# A nanobody interface with the kinase YbdM

The target is YbdM, a probable serine/threonine-protein kinase from Bacillaceae. The sequence used here may represent a single domain.

Target sequence: MALKLLKKLLFDRPLKNGVILNHQYKIEECLGMGGYGLVYLCTDILAQTPYVLKQLRPTKAKKEKEKVRFQQEIKLLKNIHHPQIPGFIDEFIIDGQAYYVMQFIEGENIEELLFFRKQPFTELMALQLISQLLEIIEYLHDRLIFHSDIRTPNIIINDGRLCLIDFGLAKQLTPEEMEEIKVRKQDDFFDLGETLLFLLYSQYKGKKKKNGTWLEELTLTKEVTLLLKRLLGIEEEYQHTASIREDLNRAIQSVT

The site spans helices and neighbouring loops, mixing charged side chains with hydrophobic ones. The binder is a nanobody that approaches it through three variable loops, CDR1, CDR2 and CDR3.

Starting nanobody: EVQLVESGGGLVQPGRSLTLSCAASGFTLQHYPTGWYRQAPGKQRELVAAIRGSRTEYADSVKGRFTISRDNAKNSIYLQMNSLRPEDTALYYCALIVLGGGSWYNEDYAYWGQGTQVTVSS

Residues are numbered sequentially along each chain, not by an antibody scheme. All structures and binding outcomes are computed, and none has been tested by experiment. Each design is made from the running best and compared with it.

## CDR2 and CDR1

The first design puts glycine in place of Arg52 and lysine in place of Arg55, both in CDR2. Arg52 rests against the target's Phe190 and forms salt bridges with its Asp191 and Glu194, while Arg55 lies against target Asp187 and pairs with Asp191. Predicted binding is greatly reduced, and no reliable pose emerges. Glycine removes a positive charge and loosens the backbone, and lysine offers fewer hydrogen bonds than arginine. Either could weaken the hold on this acidic patch, so the pair is discarded without showing which is responsible.

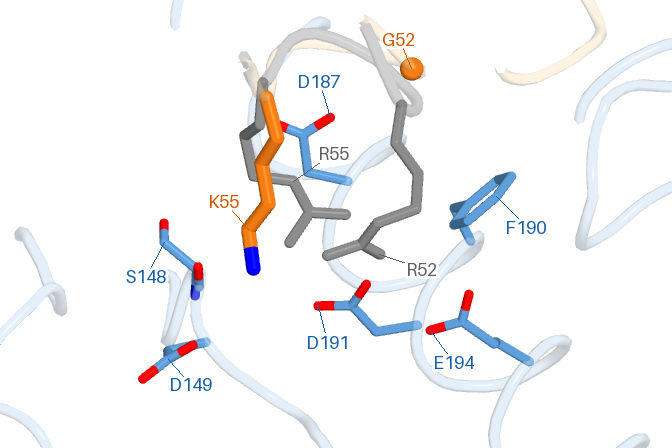
Glycine in place of Arg52 and lysine in place of Arg55, overlaid on the earlier pose, with old side chains gray, new ones orange and target residues, including Asp187, Phe190, Asp191 and Glu194, blue. In every panel, a dashed line is a polar contact in that particular model; a bond that most other predictions lack is treated as absent in the text.

In CDR1, the next design has serine in place of His31, which touches the target's Gly233 and Ile234 and hydrogen-bonds to the Gly233 backbone. Predicted affinity rises, and Ser31 enters the running best. Serine stays against target Ile234 but bonds to the backbone of Leu232, while the binder's Arg55 gains a hydrogen bond to the backbone of target Asp187. A smaller polar side chain may let the binder settle more closely.

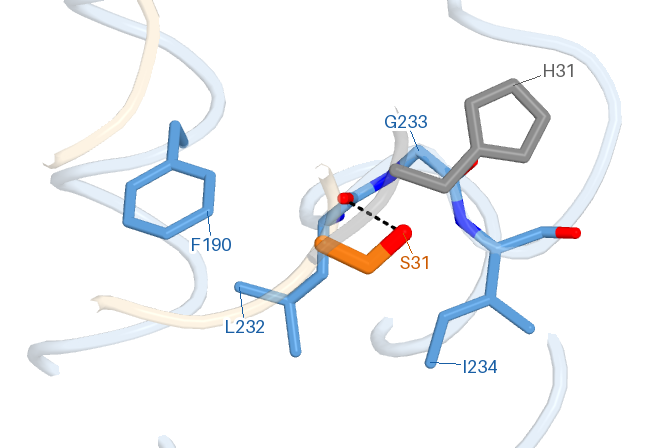
Serine in place of His31, with target Phe190, Leu232, Gly233 and Ile234.

## The edges of CDR3

Glutamate in place of Ala110 alters a CDR3 position with no lasting target contact. Predicted affinity falls sharply. The variant cannot be placed on the target with confidence, so contacts do not explain the loss. One possibility is that another negative charge near the binder's own Glu107 and Asp108 disturbs the loop. Alanine stays.

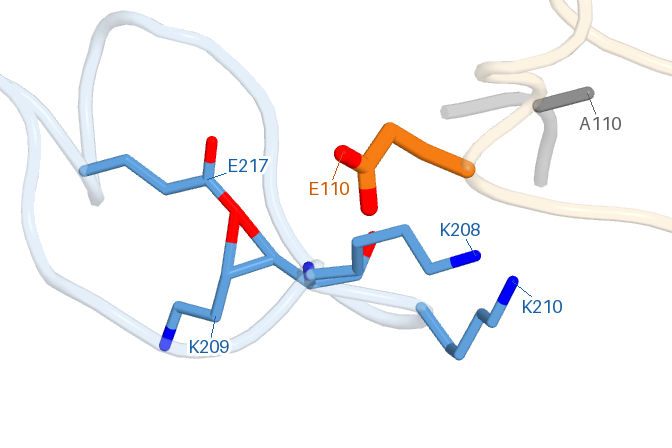
Glutamate in place of Ala110, overlaid on the earlier pose near target Lys208, Lys209, Lys210 and Glu217.

Another design puts glutamate in place of Gly100, also in CDR3 and also without a steady partner. Predicted binding is greatly reduced, again with no dependable pose, and glycine is kept. The loop may need glycine's small size or backbone freedom, or the new charge may be repelled by acidic target residues such as Glu111.

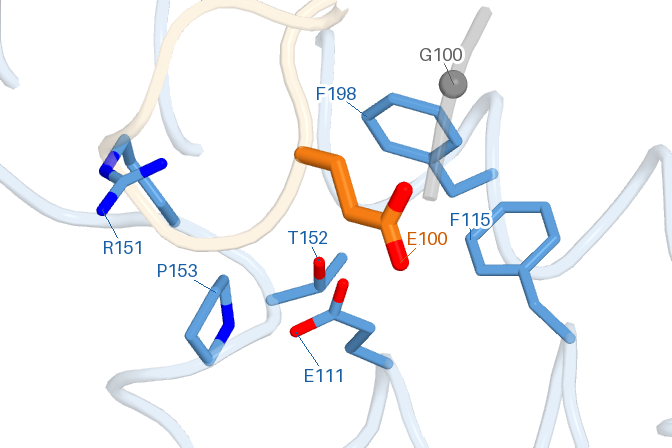
Glutamate in place of Gly100, overlaid on the earlier pose near target Glu111, Phe115, Arg151 and Phe198.

## CDR1 alongside CDR3

The next design combines histidine in place of Pro33 in CDR1 with valine in place of Gly101 in CDR3. Pro33 sits against the target's Phe190, and Gly101 only grazes its Glu111. Predicted binding is improved, and both replacements are carried forward.

His33 hydrogen-bonds to target Glu194, whereas Val101 finds no steady partner. The binder's Arg52 trades its salt bridge with Glu194 for one with target Asp149, and its Val98 meets target Tyr201, although contacts with the target's Ile150 and Asn211 are lost. A hydrogen-bond donor facing a carboxylate is a plausible gain, but neither replacement can be credited alone.

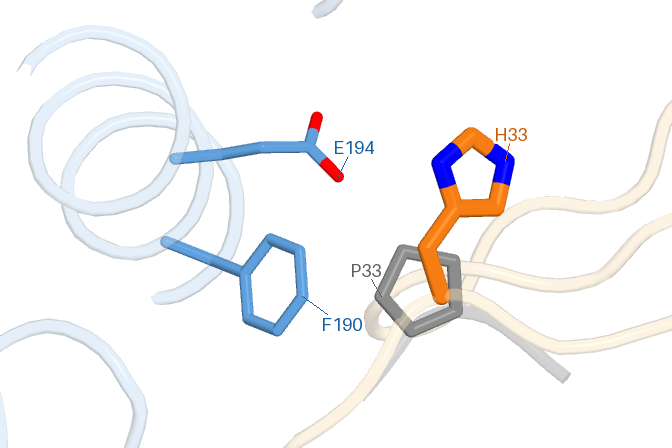
Histidine in place of Pro33, with target Phe190 and Glu194.

Isoleucine in place of Gln30 changes a CDR1 residue that just brushes target Phe190. Predicted affinity falls, so glutamine remains. Isoleucine makes only glancing contact with the target's Phe190, Leu232 and Gly233, and the binder's Ser31 loses its hydrogen bond to Leu232. The branched side chain may displace its neighbour while adding little packing of its own.

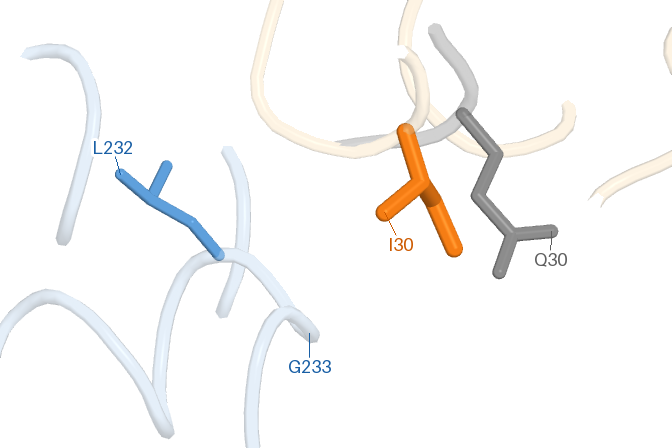
Isoleucine in place of Gln30, with target Leu232 and Gly233.

Back in CDR3, leucine is tried in place of Ala110, which still has no stable target contact. Predicted binding is reduced, and the running best stands. Leucine does not engage the target either. The binder's Asp108 gains a backbone hydrogen bond to target Lys208, but its Val2 and Tyr32 lose their packing against target Gly212 and Thr213, respectively. The effect appears indirect, perhaps through the way CDR3 sits in this pose.

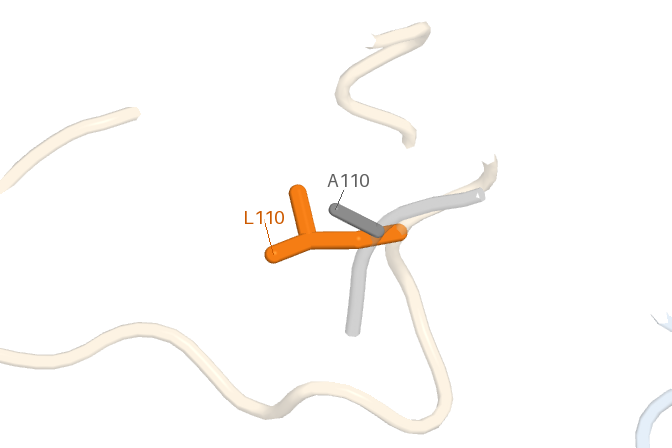
Leucine in place of Ala110, with no target residue near enough to draw.

## The charged contacts

One design pairs tyrosine in place of Arg52 with lysine in place of Val101. Arg52 forms salt bridges with the target's Asp149 and Asp191, touches its Phe190 and lies near its like-charged Arg151, while Val101 has no steady partner. Predicted binding is essentially unchanged, and neither replacement is kept.

The pose shifts, with Tyr52 only skimming Phe190. Lys101 lies against the target's Tyr201 and Lys208, bonds to the backbone of its Lys209 and Gly212, and pairs with its Glu217. The binder's Ser31 and His33 gain packing, but Ser31 loses hydrogen bonds. Gains and losses may roughly cancel.

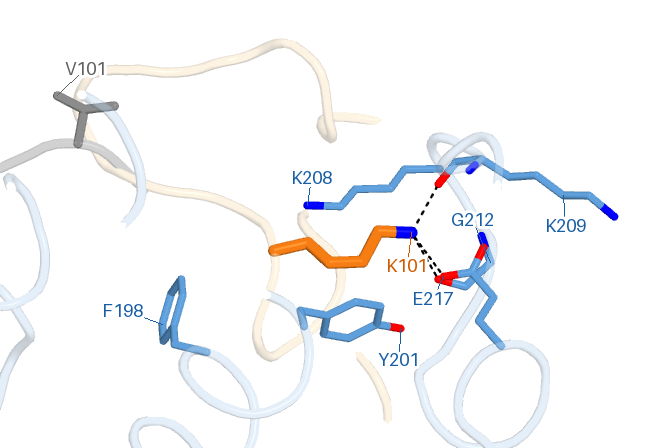
Lysine in place of Val101, with the old binder overlaid on the new pose near target Tyr201, Lys208, Lys209, Gly212 and Glu217.

Next comes glutamate in place of Arg55. This CDR2 arginine forms salt bridges with the target's Asp187 and Asp191 and hydrogen-bonds to the backbone of its Ser148 and Asp187. Predicted affinity falls steeply, and no convincing pose remains. Glutamate cannot donate those hydrogen bonds and is probably repelled by the aspartates. Arginine is retained.

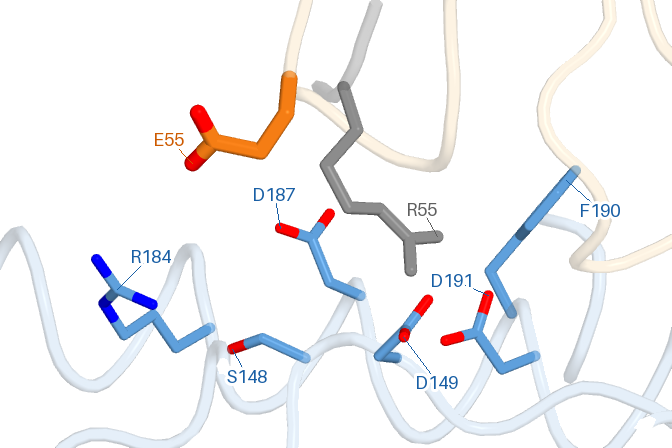
Glutamate in place of Arg55, with target Ser148, Asp149, Asp187 and Asp191.

## CDR3 and the neighbouring loops

Proline in place of Val98 replaces a CDR3 side chain that rests on target Tyr201. Predicted binding is improved, and Pro98 joins the running best. Proline itself scarcely reaches target Gly212, but the pose moves. The binder's Ser31 gives up its hydrogen bonds to target Leu232 and Gly233 and settles against Thr213. Its Tyr32 bonds to the backbone of target Asn211, and its Leu99 meets target Phe190. Proline restricts the backbone and may favor a loop shape that positions these other residues well.

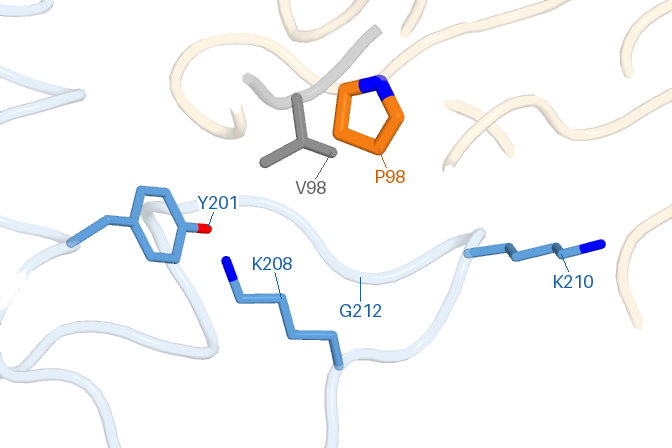
Proline in place of Val98, with target Tyr201, Lys208, Lys210 and Gly212.

The following design has serine in place of Val101, which now lightly touches target Lys208. Predicted affinity holds about level, and valine stays. Serine makes only faint contact with target Phe198, suggesting that valine's hydrophobic bulk contributes little in this pose.

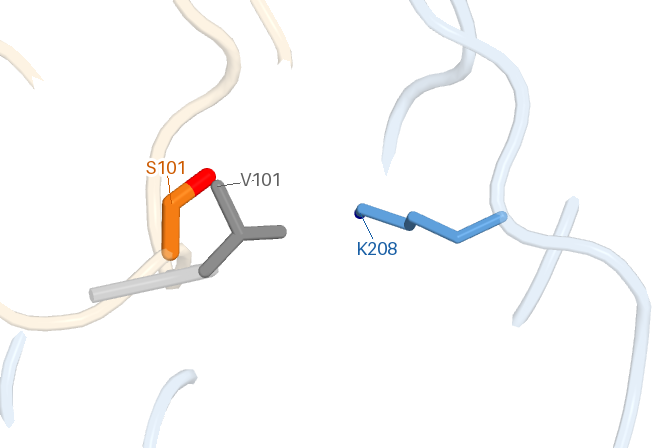
Serine in place of Val101, with target Lys208.

In CDR2, alanine is tried in place of Arg52, which at this stage pairs with target Asp191. Predicted binding is about the same, so the running best keeps arginine. Alanine sits against target Phe190, and the binder's Arg55 loses its bond to the backbone of target Asp187. The salt bridge from position 52 appears dispensable here. The first design's loss may therefore reflect glycine's flexibility or the lysine at 55, although the background has since changed.

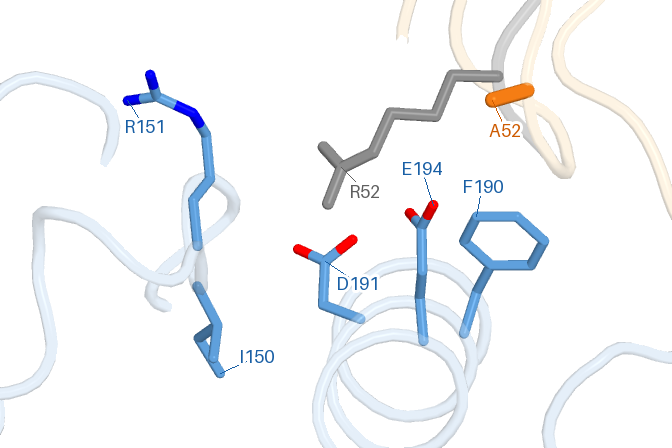
Alanine in place of Arg52, with target Arg151, Phe190, Asp191 and Glu194.

Leucine in place of Ala110 is now tried in the binder carrying Pro98, where the alanine still lacks a steady target contact. Predicted affinity rises, and Leu110 is adopted. Leucine again has no lasting partner on the target. In CDR2, however, Ser54 gains a backbone hydrogen bond to target Asp187, and Arg52 lies against target Arg151 despite their like charges. Only Pro98 distinguishes this background from the one in which leucine reduced predicted binding, so leucine's indirect effect probably depends on the shape of CDR3.

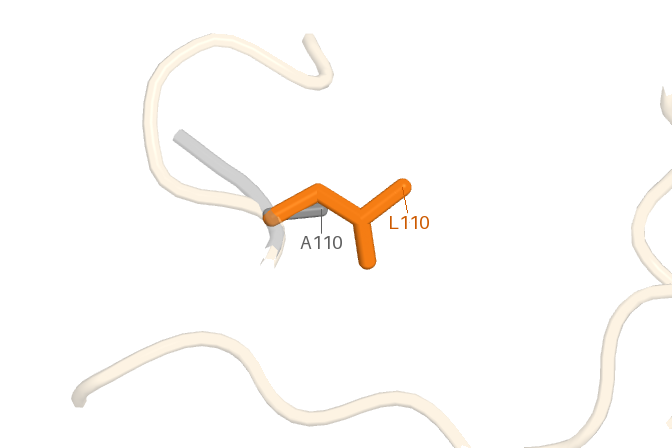
Leucine in place of Ala110, with no target residue within drawing range.

A further design combines serine in place of Pro98 with glycine in place of Val101. Pro98 now lies against the target's Asn211 and Gly212, and Val101 against its Tyr201 and Lys208. Predicted binding is greatly reduced, and the pair is dropped. Neither new residue holds a contact, and the pose shifts. In CDR1, Ser31 moves from target Thr213 to Ile234, Tyr32 loses its bond to target Asn211, and His33 leaves target Phe190. Both replacements could loosen CDR3, and their effects cannot be separated.

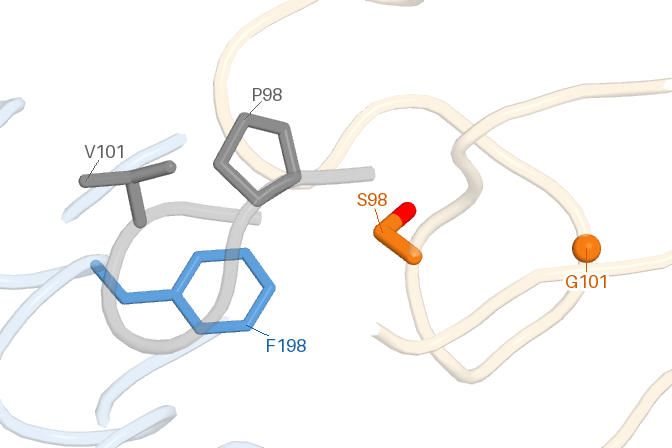
Serine in place of Pro98 and glycine in place of Val101, with the old binder overlaid on the new pose near target Phe198.

In CDR1, methionine goes in place of Gln30, which now rests against target Ile234. Predicted binding is effectively unchanged, and glutamine is kept. Methionine touches the target's Gly233 as well as Ile234, with no evident benefit. A long, flexible side chain may fit here more easily than isoleucine, though that was tried in a different pose.

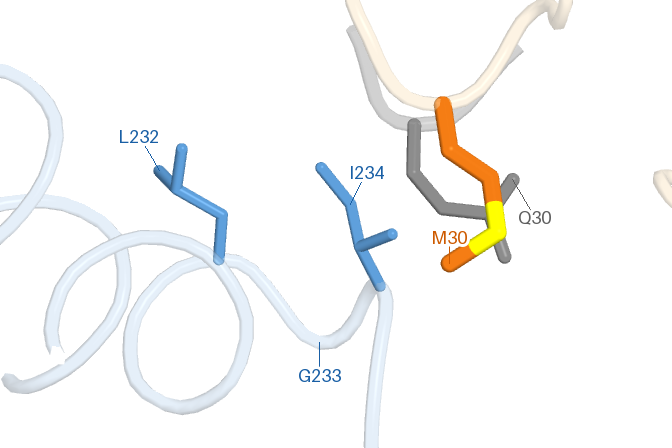
Methionine in place of Gln30, with target Leu232, Gly233 and Ile234.

## The interface as a whole

The best design overall carries Ser31, His33, Pro98, Val101 and Leu110. Its predicted binding is greatly improved over the start, and its interface is modelled with confidence.

Final nanobody: EVQLVESGGGLVQPGRSLTLSCAASGFTLQSYHTGWYRQAPGKQRELVAAIRGSRTEYADSVKGRFTISRDNAKNSIYLQMNSLRPEDTALYYCALIPLGVGSWYNEDYLYWGQGTQVTVSS

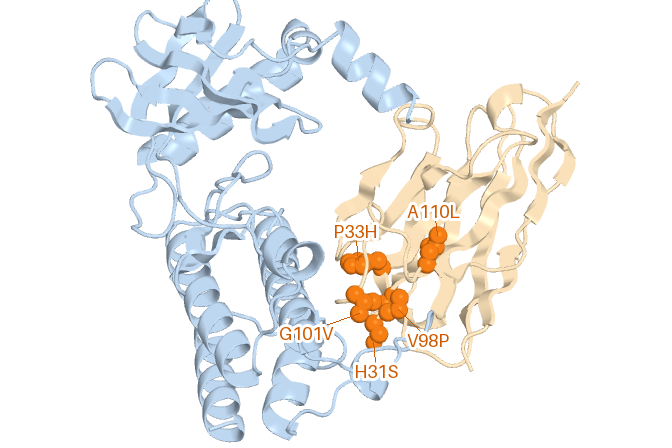
The final complex, with the target pale blue, the binder pale orange and side chains that differ from the start as orange spheres.

The predictions favor positive charge and hydrogen-bond donors facing the target's acidic patch. The binder's Arg55 pairs with target Asp187 and Asp191, supported by Ser54, while its His33 and Gly100 backbone bond to target Glu194. Its Leu99 supplies hydrophobic packing against target Phe190 and Leu232.

Along the target loop from Lys208 to Thr213, they favor a binder with a small polar residue at 31 and proline at 98, with Tyr32 bonding to the target backbone and Tyr109 and Tyr111 adding aromatic packing. Leucine at 110 helps only with Pro98 present. Binder positions 30, 52 and 101 allow some latitude, accepting methionine, alanine and serine, respectively. The predictions disfavor glutamate at 55, 100 or 110, isoleucine at 30, and the pairings of Gly52 with Lys55 and Ser98 with Gly101.